# A nanobody at the surface of Plasmodium LSm3

The target, a putative U6 snRNA-associated Sm-like protein LSm3 from Plasmodium: MEKIALIQNPLDYIRLNMEEEIFLKCKGDRELIGKLDAYDNHLNMILSNVRETYKYSVKENDEETVKKMERNLDMVFVRGDSIILVSSAMK

The starting nanobody: EVQLVESGGGLVQPGGSLTLSCAASGFTRIPVLLAWYRQAPGKKRELVAFIMLDGRTLYMDSVKGRFTISRDNAKNSVYLQMNSLRAEDTAVYYCAAVELGGYSFSWGQGTLVTVSS

Folding the sequences together gives this model.
């Protein structure tokens, strides 16, 4: 199946990434990279072998710094309404 | 303590039918997702079907039209009706759940389904 040909709607793009690593940008400065195992027409997704990254702010001496945390998750359910952006992790 | 207990596995002839049941308990909030996975000998565990709290379902292509997932929210139970069974459906079947507001999977111990003449 050709991944870049004949994309007619957003769900076609996601279908082409089945069983491939995808990148999700989610609400709350949360990012996920993992293998797309399943999705539905509301973009609820199941990912496996997931690397999760999120950012948070720490305020010290009236200065604000942004920090990152990363963790690995075996399998993750992602609600469709939490997803801001879906892209291929292959770049 | 979260527990998922599968039942209904067994030996069945090709073309036969079998119903799997899974009782979920110990969740603080009703599961948003209930699912069946299976693992055949020498293979990785794979999703068979899931059902959302609002009733929406998804099936893997190889079982569409033959398997039906359903849930009983009052009993926190999920069922898998398996019809027109084939030898390749032989596997240990696992119940899985994700709590409402959560993202992590809880797993049962599995029930063996053998399809053989």
């Amino acid at each position: 199946m050709e991944k870049i040909a004949l994309i007619q709607n957003p769900l076609d793009y996601i279908r082409l990434n089945m069983e491939e690593e995808i990148f999700l940008k989610c609400k709350g400065d949360r990012e996920l990279i993992g293998k797309l195992d399943a999705y539905d027409n509301h973009l609820n997704m199941i990912l496996s072998n997931v690397r999760e990254t999120y950012k948070y702010s720490v305020k010290e001496n009236d200065e604000e710094t942004v920090k990152k945390m990363e963790r690995n998750l075996d399998m993750v359910f992602v609600r469709g309404d939490s997803i801001i952006l879906v892209s291929s992790a292959m770049k | 303590e979260v527990q998922l207990v599968e039942s209904g596995g067994g030996l069945v002839q090709p073309g036969g039918s079998l119903t799997l049941s899974c009782a979920a308990s110990g969740f603080t909030r009703i599961p948003v997702l209930l699912a069946w996975y299976r693992q055949a000998p020498g293979k990785k565990r794979e999703l068979v079907a899931f059902i959302m709290l609002d009733g929406r379902t998804l099936y893997m292509d190889s079982v569409k039209g033959r398997f039906t997932i359903s849930r009983d929210n009052a009993k926190n139970s999920v069922y898998l009706q398996m019809n027109s069974l084939r030898a390749e459906d032989t596997a240990v079947y696992y119940c899985a759940a994700v709590e409402l507001g959560g993202y992590s999977f809880s797993w049962g111990q599995g029930t063996l389904v053998t399809v053989s003449s």

The site lies mostly on target strands and includes the hydrophobic residues Ile46, Met75, Val76 and Phe77. The binder meets it with all three complementarity-determining regions (CDRs) and part of its framework. Numbering is sequential along each chain and follows no antibody scheme. Every structure and binding effect described here is a computational prediction, not a measurement. Each design is made from, and compared with, the best so far, called the baseline.

## CDR3 along the target strand

The first design changes binder Met52 to Leu and Tyr103 to Ser. Met52, in CDR2, rests on target Phe77. Tyr103, in CDR3, touches target Val76 and hydrogen-bonds to Arg71, while its backbone pairs with that of Phe77. Bearing these replacements, the binder is predicted to bind more strongly and becomes the baseline. Leu52 still meets Phe77, and Ser103 keeps only the backbone bond, so the contacts do not explain the gain.

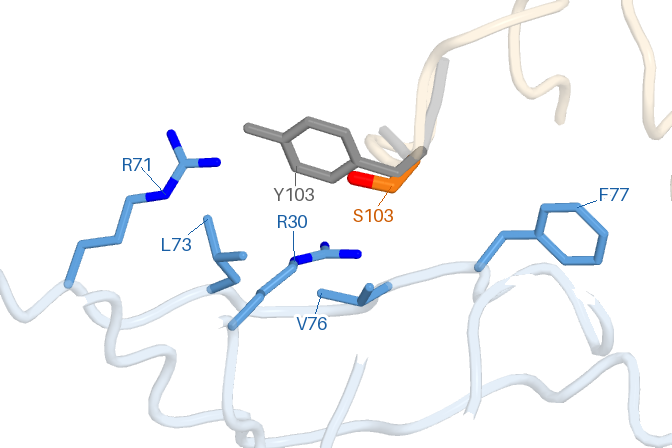
Tyr103 to Ser, with the old side chain gray, the new one orange, and target residues including Arg71, Val76 and Phe77 blue. Throughout, dashed lines are the polar contacts of just the one model drawn; the text goes by what most predictions agree on, which may be fewer bonds.

Next, Ser103 returns to Tyr, and Phe105, which lies against target Ile46, Met75, Val76 and Phe77, changes to Met. With both in place, the binder is predicted to underperform the baseline by far. Tyr103 reaches target Arg30, Glu52, Arg71, Leu73 and Val76, but Met105 loses Val76 and Phe77. The added contacts apparently cannot make up for the missing ring at 105.

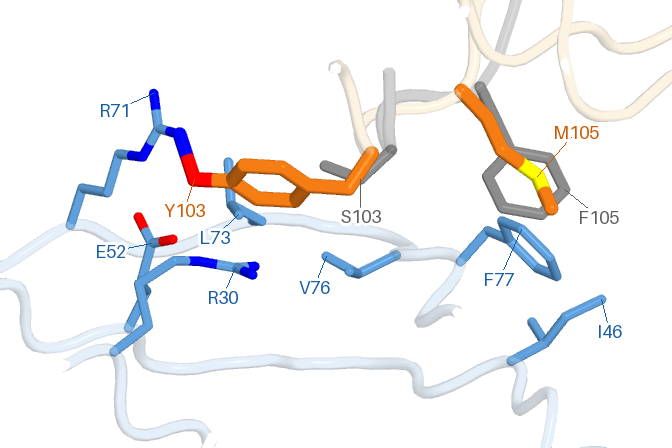
Ser103 to Tyr and Phe105 to Met, near target Ile46, Glu52, Arg71 and Phe77.

At the same two strand-facing positions, Ser103 changes to Asn and Phe105 to Tyr. Following these replacements, the modelled complex is much less stable. Asn103 keeps the backbone bond, while Tyr105 loses target Ile46. A hydroxyl may suit this hydrophobic patch poorly, though either replacement could contribute.

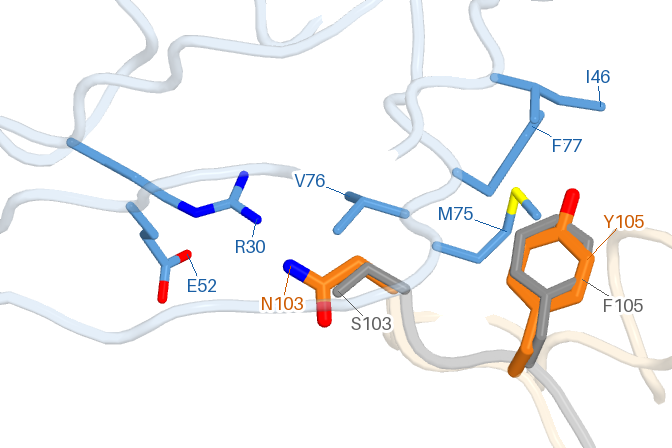
Ser103 to Asn and Phe105 to Tyr, near target Ile46, Met75 and Phe77.

Leu52 to Val and Ser103 to Phe alter two residues that contact target Phe77. Due to this pair, the predicted interaction is undermined. Phe103 adds packing against target Arg30, Leu73 and Val76, while the shorter Val52 only grazes Asn44 and Phe77. Their effects cannot be separated here.

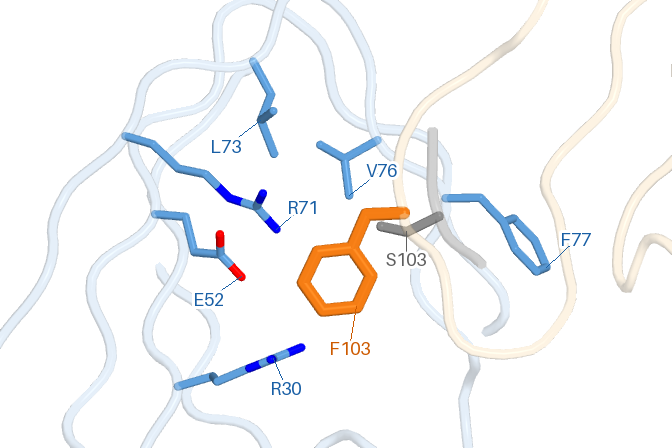
Ser103 to Phe, beside target Arg30, Leu73 and Val76.

Ser103 to Ala and Phe105 to His again alter the backbone-paired residue and the ring on the hydrophobic patch. When binding is computed, the result is a large loss relative to the baseline. No reliable bound arrangement emerges, so contacts cannot be read, but histidine may be too polar for this patch.

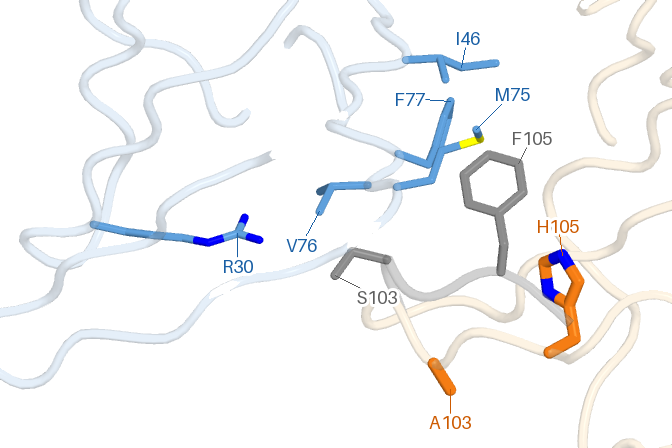
Ser103 to Ala and Phe105 to His, laid onto the baseline pose near target Ile46, Met75 and Phe77.

## CDR2 and the region around target His42

Binder Arg56, which lies against target His42 and hydrogen-bonds to it, changes to His. Bearing this replacement, the binder is expected to bind with about unchanged strength, and the baseline stays. His56 touches both His42 and Asp40 and hydrogen-bonds to the latter, plausibly trading one polar interaction for another.

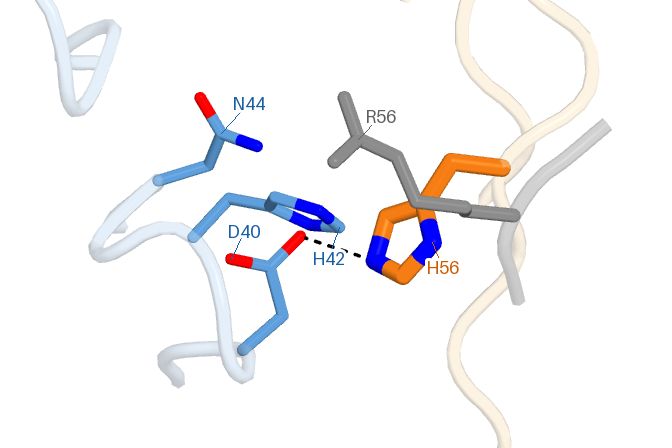
Arg56 to His, beside target Asp40, His42 and Asn44.

Leu58 to Ser comes with Val98 to Glu. Leu58 only brushes target Ala38 and Tyr39, whereas Val98, in CDR3, sits against Phe77. With these in place, the binder falls far short of the baseline in the prediction and cannot be placed confidently. A charge beside the Phe77 ring could be costly, although Ser58 may share the blame.

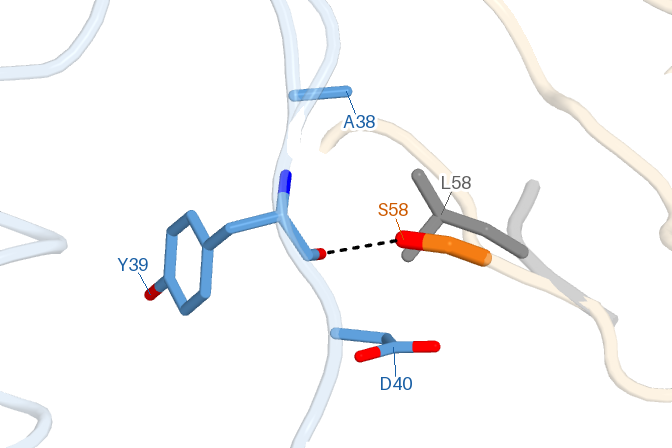
Leu58 to Ser, beside target Ala38, Tyr39 and Asp40.

Arg56, the partner of target His42, now changes to Leu. Following this replacement, the complex is predicted to be less stable. Leu56 still touches His42, but its side chain cannot hydrogen-bond, which probably makes it a poor match for this polar region.

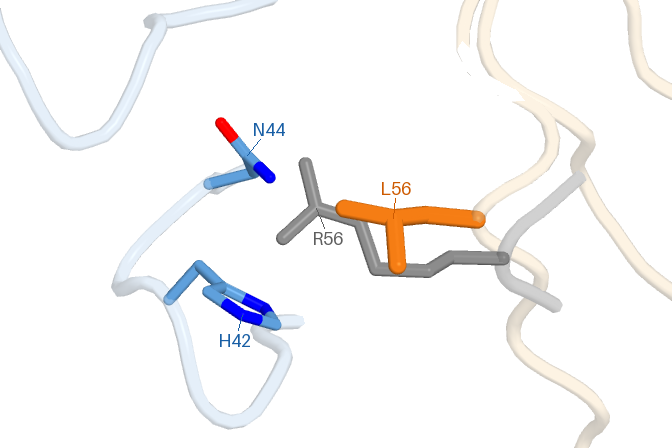
Arg56 to Leu, beside target His42 and Asn44.

## The hydrophobic patch and its rim

Arg56 to Gly and Phe105 to Gly remove the side chains facing target His42 and the hydrophobic patch. The computed interaction is undermined as a result. Gly56 makes no lasting contact, and Gly105 offers only a backbone bond to target Met75. New contacts from binder Tyr37 to target Asp37, and from binder Leu47 and Phe50 to target Ala38, may cushion the lost packing.

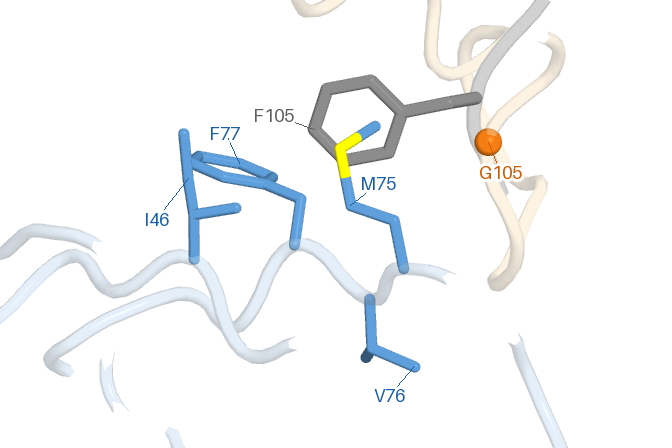
Phe105 to Gly, facing target Ile46, Met75, Val76 and Phe77.

Ser103, held to target Phe77 through its backbone, changes to Trp. Predicted binding for this design is roughly at parity with the baseline, so Ser stays. Trp103 keeps that bond and adds packing against target Arg30, Leu32 and Val76. Extra contact at this position seems to buy little.

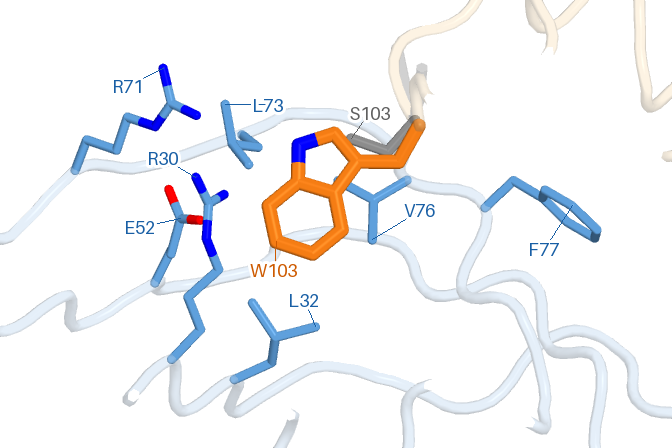
Ser103 to Trp, near target Arg30, Leu32, Val76 and Phe77.

Leu33 to Met, in CDR1, accompanies Phe105 to Tyr. Both original residues touch target Phe77. Bearing this pair, the binder is predicted to bind less strongly. Met33 keeps its contact, but Tyr105 again loses target Ile46, even as binder Leu47 reaches it. The repetition casts suspicion on the hydroxyl without isolating it.

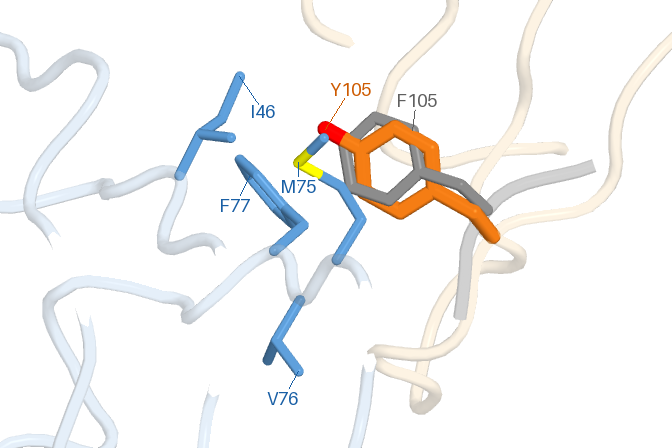
Phe105 to Tyr, facing target Ile46, Met75, Val76 and Phe77.

Ser104, a CDR3 residue with no consistent target contact, changes to Glu. With Glu104 in place, the binder is predicted to outperform the baseline, and replaces it. Glu104 forms a salt bridge with target Arg71 and leans on Leu73, while binder Ser103 gains another hydrogen bond to the Phe77 backbone. The longer, acidic side chain probably helps by reaching a positive charge beside the patch.

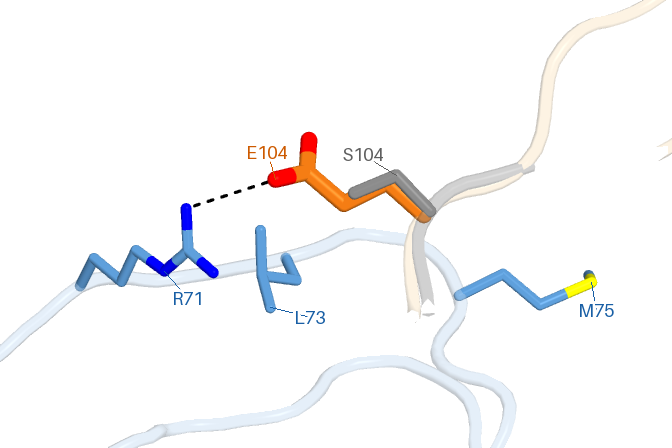
Ser104 to Glu, near target Arg71, Leu73 and Met75.

## The CDRs around target His42 and Phe77

On this baseline, Arg56 still hydrogen-bonds to target His42 and again changes to Leu. Following the replacement, the modelled complex is less stable. As before, packing survives and the hydrogen bond goes, supporting the idea that a purely hydrophobic side chain fits poorly here.

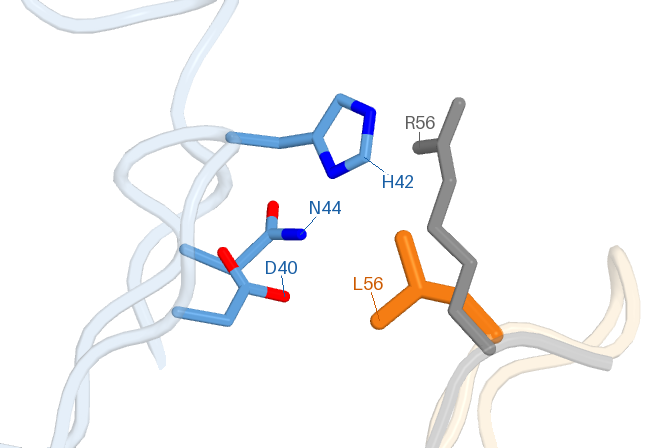
Arg56 to Leu, beside target Asp40, His42 and Asn44.

Val32 to Asp, in CDR1, is paired with Arg56 to Ser. The old residues touch target Phe77 and His42, respectively. Due to these replacements, the predicted interaction is reinforced, and both enter the baseline. Asp32 exchanges its packing for a salt bridge with target Arg79, Ser56 merely skims Asp40, and binder Leu52 now also meets target Asn44. The charge pair is a plausible cause, but neither replacement is tested alone.

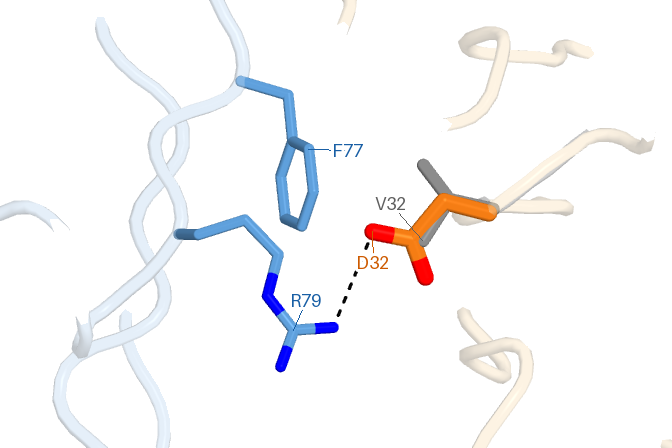
Val32 to Asp, beside target Phe77 and Arg79.

Leu33 to Val and Val98 to Glu change two side chains resting on target Phe77. The computed result for binding is a large loss against the baseline, with no dependable bound structure. Both designs containing Glu98 behave this way, suggesting that burying a carboxylate here is costly, though each carries a second replacement.

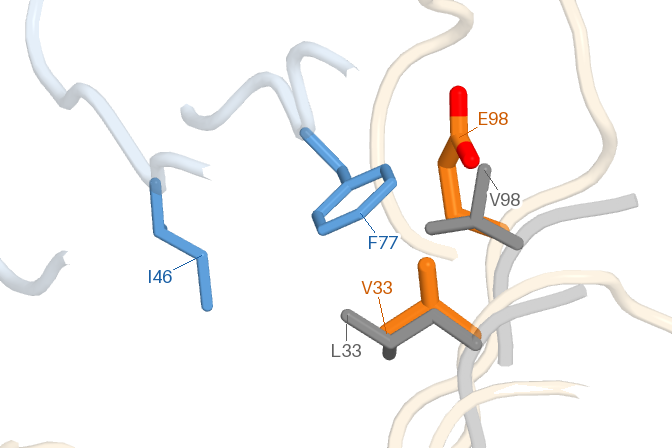
Leu33 to Val and Val98 to Glu, near target Ile46 and Phe77.

Leu52, now against target Asn44 and Phe77, changes to Val alone. Bearing Val52, the binder has about the same predicted strength, so Leu stays. Val52 keeps both contacts and adds target Arg79, while binder Asp54 hydrogen-bonds to target His42. This hints that Phe103 contributed to the earlier loss with Val52, but the baseline has since changed.

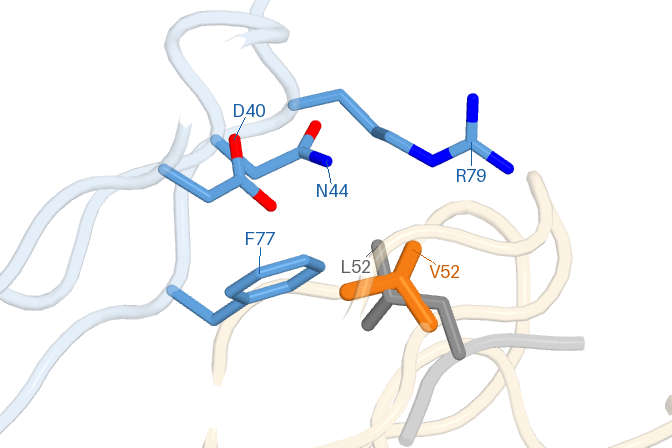
Leu52 to Val, near target Asn44, Phe77 and Arg79.

Ser103 to Gly comes with Phe105 to Tyr. Ser103 by now hydrogen-bonds to target Arg30 as well as the Phe77 backbone, and Phe105 still covers the patch. With both replacements in place, the binder is expected to underperform the baseline. Gly103 retains only backbone pairing, and Tyr105 gains a backbone bond to target Met75 but again loses Ile46. Losses at either position could be responsible.

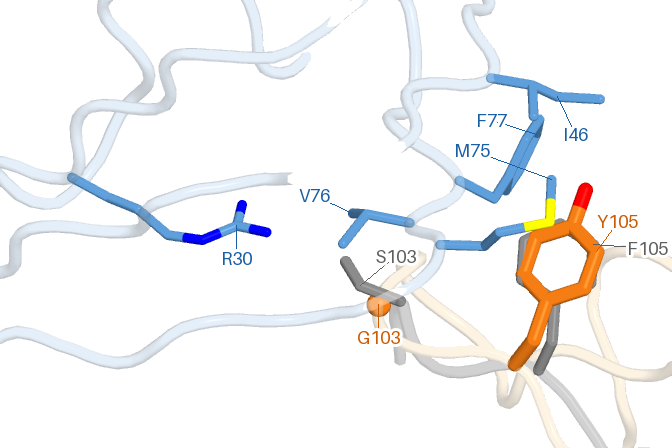
Ser103 to Gly and Phe105 to Tyr, near target Arg30, Ile46, Met75 and Phe77.

## The whole interface

The best design carries Val32 to Asp, Met52 to Leu, Arg56 to Ser, Tyr103 to Ser and Ser104 to Glu. It is predicted to bind far better than the start, with a confidently modelled interface.

Its sequence: EVQLVESGGGLVQPGGSLTLSCAASGFTRIPDLLAWYRQAPGKKRELVAFILLDGSTLYMDSVKGRFTISRDNAKNSVYLQMNSLRAEDTAVYYCAAVELGGSEFSWGQGTLVTVSS

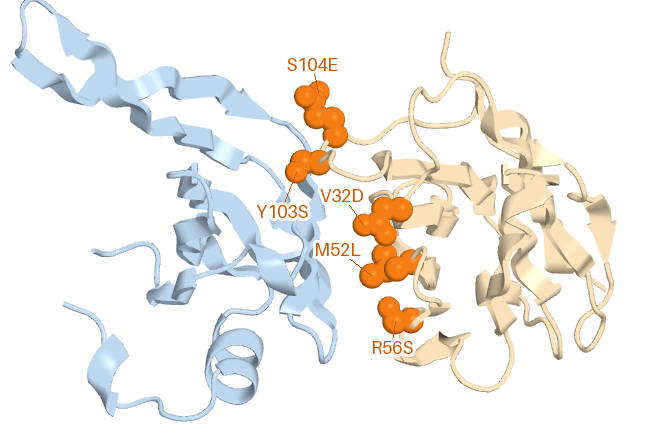
The final complex, with the target pale blue, the binder pale orange and side chains that differ from the start as orange spheres.

The predictions favor a hydrophobic center with acidic residues at its rim. Binder Phe105 spans target Ile46, Met75, Val76 and Phe77. Binder Leu33, Leu52 (or Val) and Val98 also meet Phe77, while binder Phe50 covers Ile46 and framework Tyr37 and Trp107 meet Met75, though these last three are never varied. At the rim, binder Glu104 pairs with target Arg71, and binder Asp32, favored together with Ser56, pairs with target Arg79. Binder position 103 bonds through its backbone, so a small serine suffices.

The predictions argue against Leu at binder position 56 and, on the evidence of paired replacements, against Glu at 98 or giving up Phe at 105.